Designing an antibody Fv against archaeal ribosomal protein S24e

The target was S24e, a protein of the small (30S) ribosomal subunit of Archaea. The site combined a stretch of β-sheet, the end of a helix and the neighbouring loops.

Target sequence: MLLKQDKMKMNIIKETKNPLFARRELQLTVDAEIVPNHKDIKKSIAEKFSVEENAIKIKNILGKFGSKTFTIYANIYPSKEEKNKVELKKKREIEEEKAQNPEKVEEKTE

Starting Fv: VH: EVHLLESGGNLVQPGGSLRLSCAASGFSISTSYISWVRQAPGKGLEWVSGVVTGGSITDYADAVKGRFTITRDNSKNTLYLQMNSLRAEDTAIYYCAKAPSFFTPNNFPSWGQGTLVTVSS VL: DIQMTQSPSSLSASVGDRVTITCQASQDISNYVAWYQQKPGKAPELRIYDASKLFTGVPSRFSGSGSGTDFTFTISSLQPEDIATYYCQQQYGFPTTFGPGTKVDIK

Computed backbone of the complex, before any changes:
Amino acid sequence: MLLKQDKMKMNIIKETKNPLFARRELQLTVDAEIVPNHKDIKKSIAEKFSVEENAIKIKNILGKFGSKTFTIYANIYPSKEEKNKVELKKKREIEEEKAQNPEKVEEKTE
Amino acid sequence: EVHLLESGGNLVQPGGSLRLSCAASGFSISTSYISWVRQAPGKGLEWVSGVVTGGSITDYADAVKGRFTITRDNSKNTLYLQMNSLRAEDTAIYYCAKAPSFFTPNNFPSWGQGTLVTVSS
Amino acid sequence: DIQMTQSPSSLSASVGDRVTITCQASQDISNYVAWYQQKPGKAPELRIYDASKLFTGVPSRFSGSGSGTDFTFTISSLQPEDIATYYCQQQYGFPTTFGPGTKVDIK
């Protein structure tokens, strides 16, 4: 395979700084040839803002029919620990953590 | 009062190594965003590298990746820049600069006075 | 990386003159721009952030404006202590980058 993977173009539409929850709340757009997955979005956010991927919470991804522009709602935190203090984990995220650390105390879900 | 003091600048030959120190007072480096910014003689400012809170992420400009490493000693409240494989284009005054918080990691209201690194045969 | 350019590279003006410096980004960076003043032999000093917000303690003769790709830094009435080189900086993304500078002198 000789095709170069296209890099997502990511633009900040709005940023709200939330000191109460120690997070930056982002509304972004990405231009992509195909629907971006959460991992690729987290990687792009991590590079743009110089934060760890595990300190990013994607709240929503909105597409529009016929458009290659997607709207991303995400929160970024100083660390995974700061994120975990306030963000409710989805079922998938809890299962991933249990697989990596089976002895971990179960965290409260929404 | 926030205070930053760089030291360790010297004359070195190409290919050599040097370690710069940034001693901080008035705040804790363990929870702070601190960057190294350099300025070649008679030239503009260039961001070199920075530390994200907790030391979990360090980031580097492409020009120095693989050659420069940030470390820190929280007990001495001091940030270090280890510079290896030095080149003539690394000749500059090196500043450390502090951002106020996670919310403004590239905003630098506080700077040290800088330390001069000269890389010459 | 996001490139920043500045105009003019240098200027000379009289005390009391209005001085305007412009800065352009290679892409839309919203209002993520700061301006620094650097006097000879000294470290840079923050003057403006978020394109138009005056940093604490900075004299009100300094101002900034702009959004998107075009930004302006203004000194409404130039003073002798304003002799310096002025740099814009994009704070939109990593790596943060600076303009090449504008040297301001008194005639």
């Amino acid at each position: 395979m000789l095709l170069k993977q296209d890099k997502m173009k990511m633009n900040i539409i709005k940023e709200t700084k939330n000191p109460l929850f120690a997070r930056r709340e982002l509304q972004l757009t990405v231009d992509a040839e195909i629907v971006p997955n959460h991992k690729d979005i987290k990687k792009s956010i991590a590079e743009k803002f110089s934060v760890e991927e595990n300190a990013i919470k994607i709240k929503n991804i909105l597409g529009k029919f016929g458009s290659k522009t997607f709207t991303i709602y995400a929160n970024i935190y100083p660390s995974k620990e700061e994120k975990n203090k306030v963000e409710l984990k989805k079922k998938r995220e809890i299962e991933e953590e249990k697989a990596q650390n089976p002895e971990k105390v179960e965290e409260k879900t929404e | 009062e926030v205070h930053l003091l760089e030291s360790g600048g010297n004359l070195v030959q190409p290919g050599g190594s040097l370690r710069l120190s940034c001693a901080a007072s008035g705040f804790s480096i363990s929870t702070s965003y601190i960057s190294w910014v350099r300025q070649a003689p008679g030239k503009g400012l260039e961001w070199v590298s920075g530390v994200v809170t907790g030391g979990s992420i360090t980031d580097y400009a492409d020009a120095v990746k693989g050659r420069f490493t940030i470390t820190r000693d929280n007990s001495k409240n001091t940030l270090y820049l280890q510079m290896n494989s030095l080149r003539a284009e690394d000749t500059a005054i090196y500043y450390c600069a502090k951002a106020p918080s996670f919310f403004t990691p590239n905003n630098f209201p506080s700077w040290g006075q800088g330390t001069l690194v000269t890389v010459s045969s | 990386d996001i490139q920043m350019t500045q105009s003019p590279s240098s200027l000379s003006a009289s005390v009391g003159d209005r001085v305007t410096i412009t800065c352009q980004a290679s892409q839309d960076i919203s209002n993520y721009v700061a301006w620094y003043q650097q006097k000879p032999g000294k470290a840079p000093e923050l003057r403006i952030y978020d394109a138009s917000k005056l940093f604490t303690g900075v004299p009100s003769r300094f101002s900034g404006s702009g959004s998107g790709t075009d930004f302006t830094f203004t000194i409404s009435s130039l003073q002798p202590e304003d002799i310096a080189t002025y740099y814009c900086q994009q704070q939109y993304g990593f790596p943060t980058t600076f303009g090449p500078g504008t040297k301001v002198d008194i005639k």

All structures and outcomes here came from computational prediction rather than measurement, and real binding may differ. Antibody residues are marked HC (heavy chain) or LC (light chain), and unmarked residues belong to the target. Numbering is sequential along each chain and follows no antibody scheme.

At the start, HC Phe102 and HC Phe103 in CDR-H3 covered the surface around Lys17, Arg24 and Pro78. CDR-H2 met the loop from Ser50 to Glu52, while the light chain reached Ile12, Glu15 and the helix end at Lys48. Each mutant was made from the best design so far, called the working design, and compared with it.

1. HC p.Thr53Gln with HC p.Ile57Leu left the Fv a roughly equal binder in the prediction. The threonine had rested on Pro78; the longer glutamine also reached Val51 and hydrogen-bonded to the backbone of Glu52, Tyr77 and Pro78. Leucine lay against Val51 and Glu52, as isoleucine had. The new bonds perhaps only repaid the cost of removing water from polar groups, and neither substitution was kept.

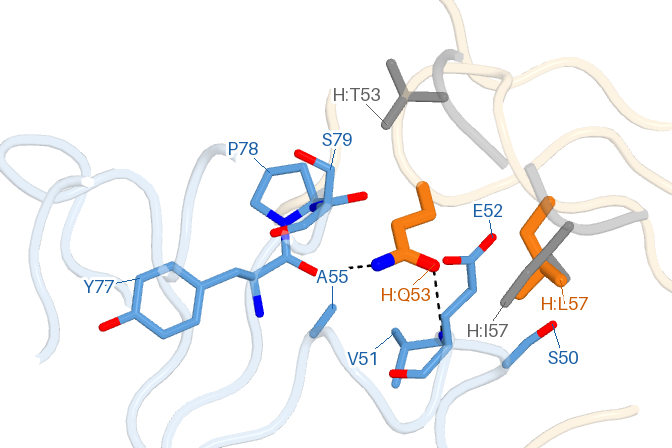
HC p.Thr53Gln and HC p.Ile57Leu, with old side chains in gray, new ones in orange and target residues, including Val51, Glu52 and Pro78, in blue. These views use one predicted model apiece and draw its polar contacts as dashes; a bond that most other predictions lack is treated as absent in the text.

2. The mutant with HC p.Ile57Lys and LC p.Tyr32Ile was compared with the working design, and its predicted binding was judged far worse. It could not be placed reliably on the target, so its contacts were unknown. Isoleucine could not have reproduced the hydrogen bond from LC Tyr32 to Glu15, but the lysine may also have contributed.

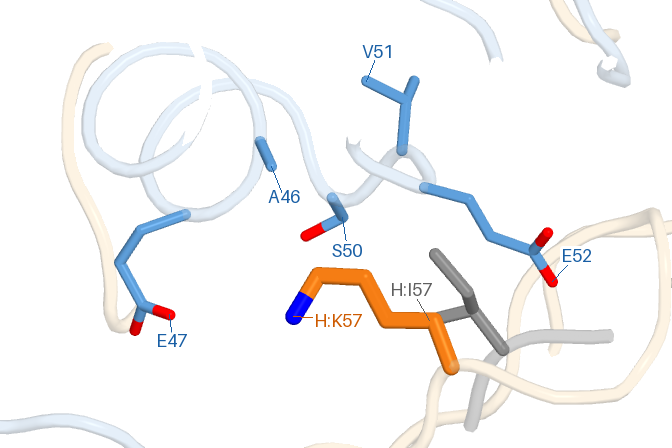
HC p.Ile57Lys, shown with Ala46, Val51 and Glu52.

3. HC p.Ile57Arg with HC p.Thr104His appeared beneficial to predicted binding, and both were carried forward. Arginine kept the contact with Val51, extended to Ser50 and hydrogen-bonded to the backbone of Ala46, while its own backbone bonded to Glu52. Helix ends of this kind expose carbonyl oxygens, which suit a positive side chain. Histidine settled against Lys17, which threonine had only grazed. Either gain may have outweighed the backbone hydrogen bonds lost by HC Phe103 and LC Phe94.

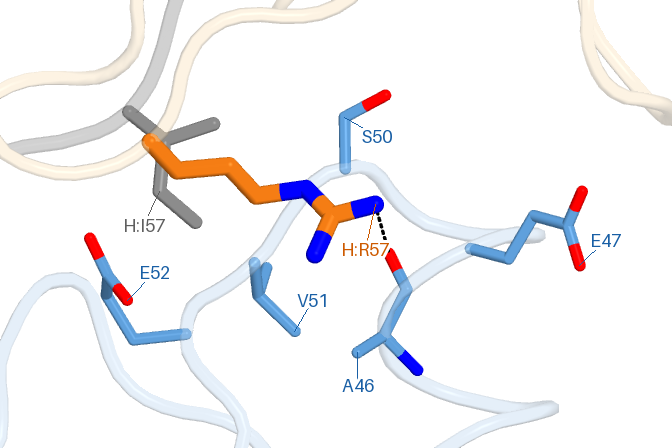
HC p.Ile57Arg, shown with Ala46, Ser50, Val51 and Glu52.

4. The mutant with HC p.Phe103Tyr, LC p.Tyr32Arg and LC p.Tyr92Ser was severely impaired in modelled binding. LC Tyr92 had lain against Ile12 and Lys48 and hydrogen-bonded to both, whereas serine scarcely reached them. LC Arg32 formed a salt bridge with Glu15, but gave up Ile12 and sat near the like charge of Arg24. HC Tyr103 gained Arg23 while losing Asn18, Pro19 and Ala22. Uncovering the hydrophobic Ile12 was one plausible cause among several.

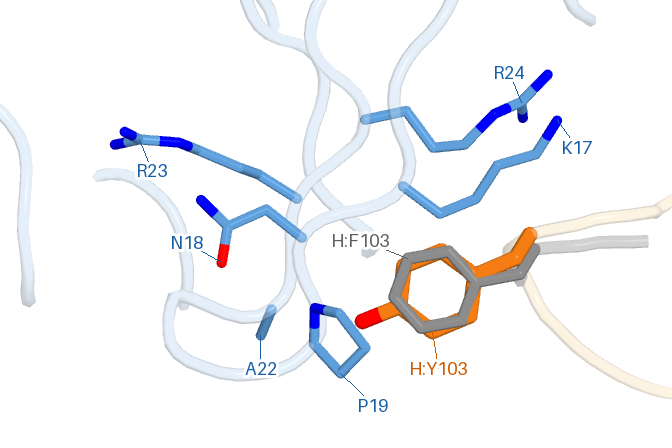
HC p.Phe103Tyr, shown with Lys17, Pro19, Arg23 and Arg24.

5. Together, HC p.Phe102Tyr, HC p.Phe103Ile, LC p.Tyr92Ser and LC p.Phe94Tyr greatly weakened predicted binding. No dependable complex emerged. The CDR-H3 phenylalanines had spanned the surface from Lys17 to Pro78, and LC Tyr92 had linked Ile12 with Lys48. Altering these aromatic contacts at once probably left too little to hold the Fv in position.

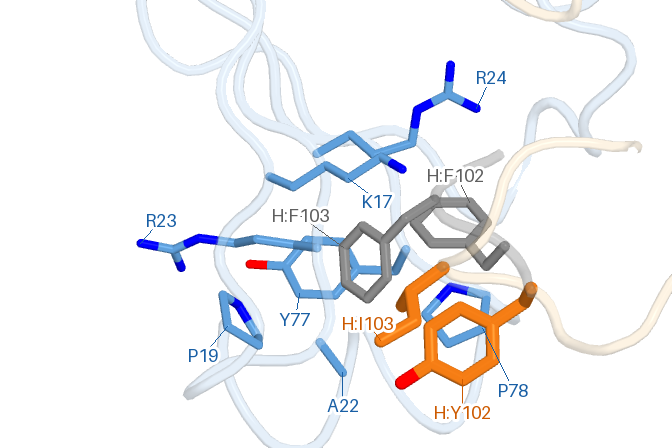
HC p.Phe102Tyr and HC p.Phe103Ile, shown with Lys17, Arg24 and Pro78.

6. With HC p.Ser56Thr, HC p.Asp59Glu, HC p.Phe103Gly and LC p.Phe94Met, the computed affinity was far lower than that of the working design. The mutant's position on the target was uncertain. Glycine was the likeliest culprit, since it removed the ring that had covered Lys17, Asn18, Pro19, Ala22 and Arg24, and may also have loosened the loop.

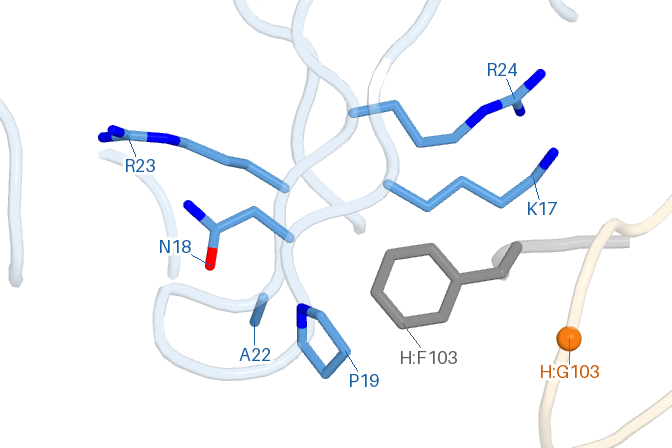
HC p.Phe103Gly laid onto the earlier design's pose, with Lys17, Pro19, Ala22 and Arg24.

7. HC p.Tyr33Gln, HC p.Gly54Ser, HC p.Ser56Gly and LC p.Asn31Tyr left the Fv a stronger predicted binder, and all entered the working design. HC Ser54 hydrogen-bonded to the backbone of Pro78, where glycine had made no lasting contact. HC Gly56 used its backbone to replace the serine's bond to Glu52, and HC Pro105 came to rest on Arg24. HC Gln33 and LC Tyr31 only brushed the target, which suggested, without proving, that a better CDR-H2 fit was responsible.

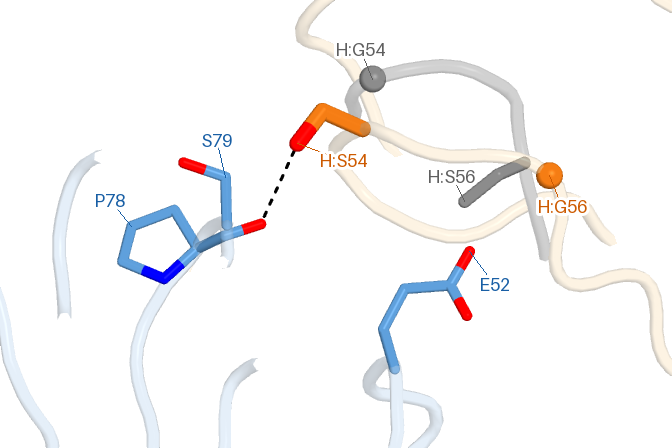
HC p.Gly54Ser and HC p.Ser56Gly, shown with Glu52, Pro78 and Ser79.

8. The mutant with HC p.Ser54Gly, HC p.Phe102Val, HC p.Phe103Tyr and LC p.Tyr92Leu was weighed against the working design, and its modelled binding was judged much worse. There was no trustworthy structure to inspect. Valine was presumably too short to stretch from Arg23 to Pro78 as HC Phe102 had, and the hydrogen-bonding hydroxyls of HC Ser54 and LC Tyr92 were gone too.

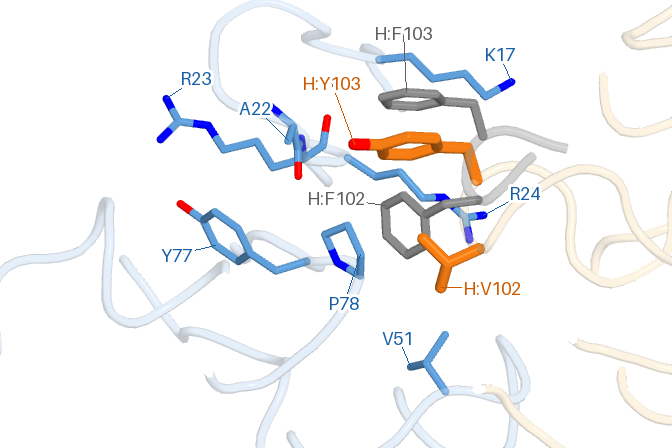
HC p.Phe102Val and HC p.Phe103Tyr, shown with Lys17, Arg23, Arg24 and Pro78.

9. HC p.Ser54Asn, LC p.Tyr49Phe, LC p.Tyr92Gln and LC p.Phe94Ile together appeared highly detrimental to predicted binding. Asparagine lost the serine's bond to Pro78. Glutamine touched Ile12 and Lys48 without the tyrosine's hydrogen bonds, and LC Tyr32 slipped off Ile12. LC Ile94 gained a backbone bond with Lys48, while the framework residue LC Phe49 stayed out of contact. The losses around Ile12 and Pro78 seemed the more important changes.

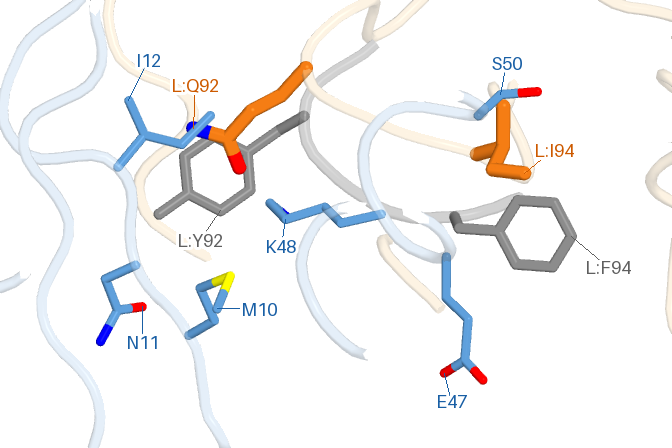
LC p.Tyr92Gln and LC p.Phe94Ile, shown with Ile12, Lys48 and Ser50.

10. The mutant with HC p.Phe103Tyr and LC p.Gly93Glu was essentially unchanged in computed binding and was not kept. Glutamate formed a salt bridge with Lys48, which glycine had hardly touched. The tyrosine held Lys17, Pro19 and Arg24 but lost Asn18 and Ala22. Gains and losses may have cancelled. Tyrosine was thus tolerable here, which pointed toward the accompanying substitutions in mutants 4 and 8.

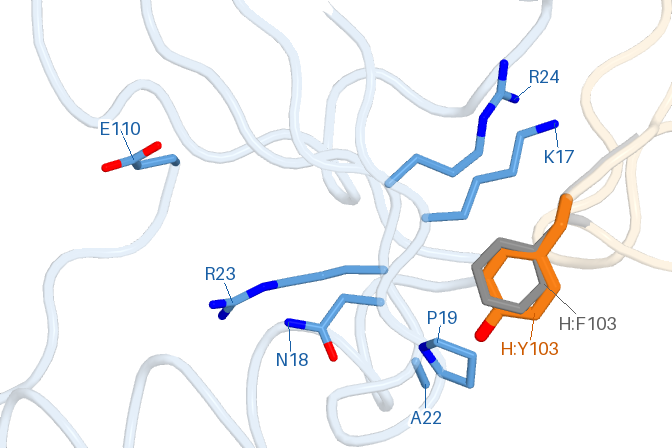
HC p.Phe103Tyr, shown with Lys17, Asn18, Pro19, Ala22 and Arg24.

11. HC p.Gly55Arg, HC p.Arg57His and LC p.Tyr49Asp together weakened predicted binding. HC Arg55 reached Pro78 and Ser79 and paired with Glu82, and LC Asp49 made no stable contact. Histidine, however, lost the old arginine's contact with Ala46, and the hydrogen bonds from HC Ser54 to Pro78 and HC Gly56 to Glu52 disappeared. A peripheral salt bridge apparently could not pay for a rearranged CDR-H2.

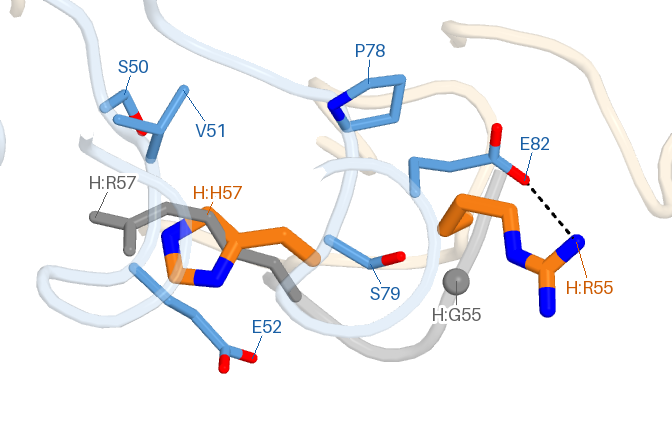
HC p.Gly55Arg and HC p.Arg57His, with the old binder laid onto the new pose beside Glu52, Pro78 and Glu82.

12. With HC p.Arg57Asn, LC p.Tyr49Phe, LC p.Tyr92His and LC p.Gly93Asp, the expected affinity was much lower. Aspartate made a salt bridge with Lys48, and histidine hydrogen-bonded to the same residue but lost the tyrosine's bond to the Ile12 backbone. Asparagine bonded to the Ser50 backbone yet fell short of Ala46, and LC Phe49 again stayed clear. The shorter side chains at HC 57 and LC 92 probably cost more than the charge pair returned.

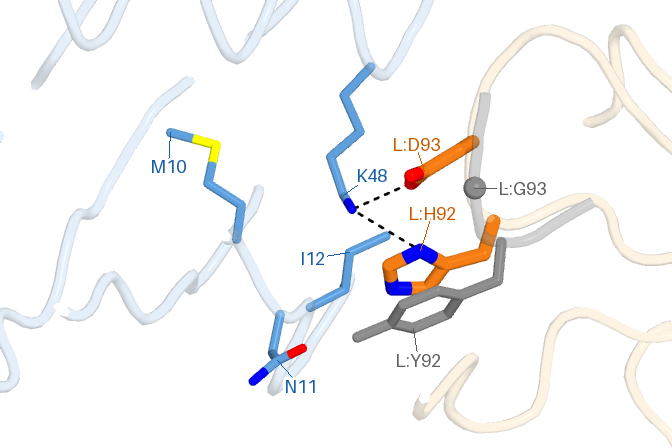
LC p.Tyr92His and LC p.Gly93Asp, shown with Ile12 and Lys48.

13. HC p.Val52Thr, LC p.Ser30Leu and LC p.Gly93Glu left the Fv a stronger binder in the prediction, and all were retained. Leucine added hydrophobic cover on Ile12, which serine had not engaged, and glutamate again paired with Lys48. Threonine touched Ser50 less than valine had, while HC Ser54 switched its hydrogen bond from Pro78 to Glu52. The light-chain additions offered the simplest explanation, although neither was tested alone.

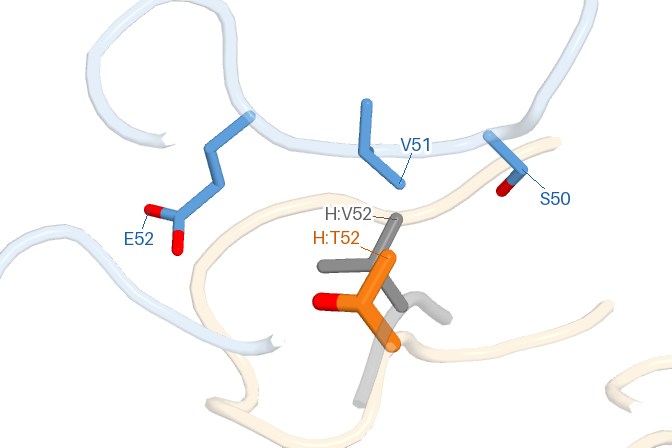
HC p.Val52Thr, shown with Ser50, Val51 and Glu52.

14. The mutant with HC p.Thr53Tyr, HC p.Arg57Tyr and LC p.Tyr92Leu was set against the working design, and its predicted binding was judged worse. HC Tyr53 found no lasting partner, and HC Tyr57 lay along Ser50 to Glu52 but missed Ala46. LC Leu92 touched Ile12 without bonding to its backbone, and LC Leu30 lost that residue. Bulk alone seemed a poor replacement for the earlier contacts.

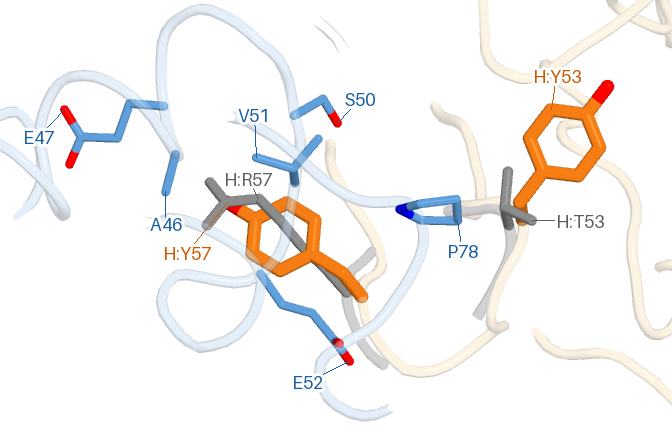
HC p.Thr53Tyr and HC p.Arg57Tyr, shown with Ala46, Ser50, Glu52 and Pro78.

15. HC p.Asp59Asn, HC p.Phe102Asp and LC p.Phe94Tyr together appeared very damaging to modelled binding. HC Asn59 kept the hydrogen bond to Ser50, and LC Tyr94 reproduced its predecessor's contacts. HC Asp102 lost everything the ring had touched: Arg23, Arg24, Val51, Ile76, Tyr77 and Pro78. This was the probable cause, and it suggested that these arginines served as a packing surface more than as charge partners.

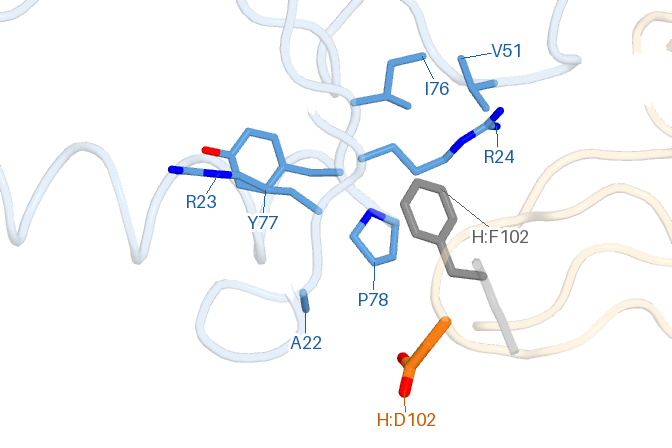
HC p.Phe102Asp, shown with Arg23, Arg24, Val51, Ile76 and Pro78.

16. The mutant with HC p.Phe102Val, HC p.Phe103Tyr and LC p.Phe94Tyr was impaired in predicted binding. Valine retained only Pro78, HC Tyr103 lost Arg24, and LC Tyr94 lost Phe49. A new salt bridge between LC Asp50 and Lys17 evidently did not compensate. The decline was milder than in mutant 8, which shared the CDR-H3 substitutions, perhaps because LC Tyr92 and HC Ser54 remained, though the working design had also changed.

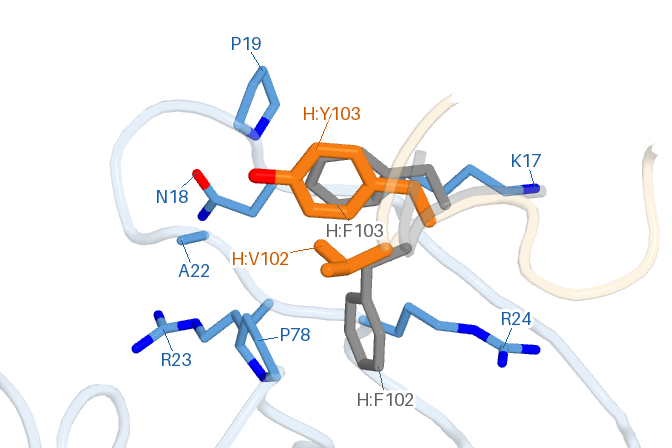
HC p.Phe102Val and HC p.Phe103Tyr, shown with Lys17, Pro19, Arg24 and Pro78.

17. HC p.Gly56Asp, LC p.Tyr92Lys and LC p.Glu93Gly together sharply weakened computed binding. Aspartate placed a negative charge beside Glu52. Lysine still touched Ile12 but hydrogen-bonded to Asn11 instead, and glycine removed the salt bridge with Lys48. LC Phe94 also lost its hold on Lys48 and Phe49. Charge repulsion and a looser light chain could both have contributed.

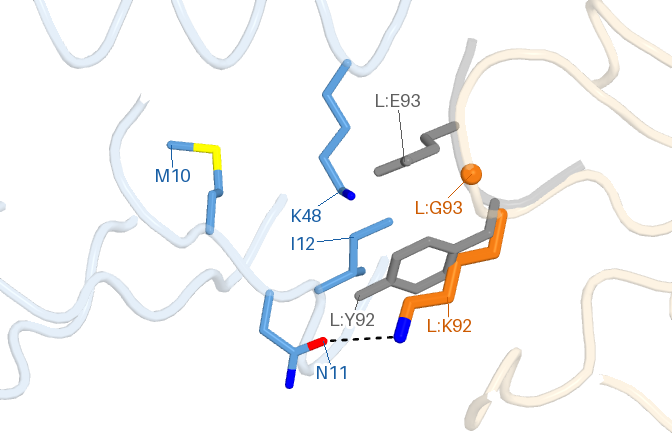
LC p.Tyr92Lys and LC p.Glu93Gly, shown with Asn11, Ile12 and Lys48.

The best design was mutant 13, which had a confidently modelled interface and was predicted to bind far better than the starting Fv. Its HC carried p.Tyr33Gln, p.Val52Thr, p.Gly54Ser, p.Ser56Gly, p.Ile57Arg and p.Thr104His, and its LC carried p.Ser30Leu, p.Asn31Tyr and p.Gly93Glu.

Final Fv: VH: EVHLLESGGNLVQPGGSLRLSCAASGFSISTSQISWVRQAPGKGLEWVSGVTTSGGRTDYADAVKGRFTITRDNSKNTLYLQMNSLRAEDTAIYYCAKAPSFFHPNNFPSWGQGTLVTVSS VL: DIQMTQSPSSLSASVGDRVTITCQASQDILYYVAWYQQKPGKAPELRIYDASKLFTGVPSRFSGSGSGTDFTFTISSLQPEDIATYYCQQQYEFPTTFGPGTKVDIK

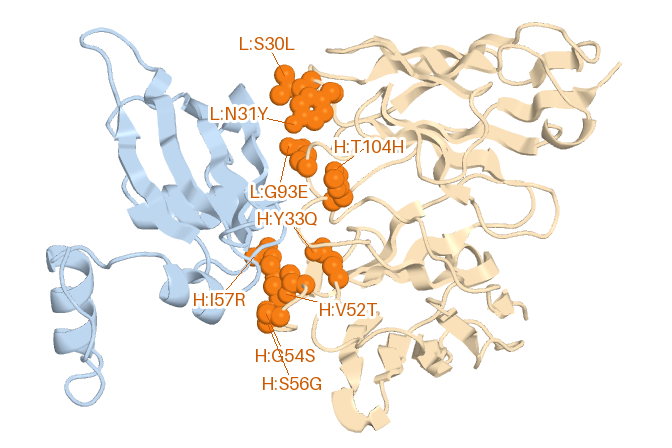
The final complex, with the target in pale blue, the Fv in pale orange and side chains that differ from the start as orange spheres.

Because substitutions always came in groups, the preferences at single positions remained inferences. The predictions favored an aromatic centre, with HC Phe102 between Arg23 and Pro78 and HC Phe103 between Lys17 and Arg24, where tyrosine was tolerated once. HC His104 and HC Pro105 flanked these rings. In the light chain, they favored covering Ile12 with LC Leu30, LC Tyr32 and LC Tyr92, the tyrosines also bonding to Glu15 and the Ile12 backbone respectively. At the helix end, they favored LC Glu93 and LC Phe94 beside Lys48, and the long HC Arg57 reaching Ala46. Along the adjoining loop, they favored the small HC Ser54 and HC Gly56 near Glu52, and a hydrogen-bonding partner for Ser50 at HC 59.

The changes to avoid were small or acidic residues in place of the CDR-H3 rings, replacement of LC Tyr92 or HC Arg57, and like charges beside Arg24 or Glu52. In these predictions, added salt bridges never rescued a mutant that had given up one of the central aromatic side chains.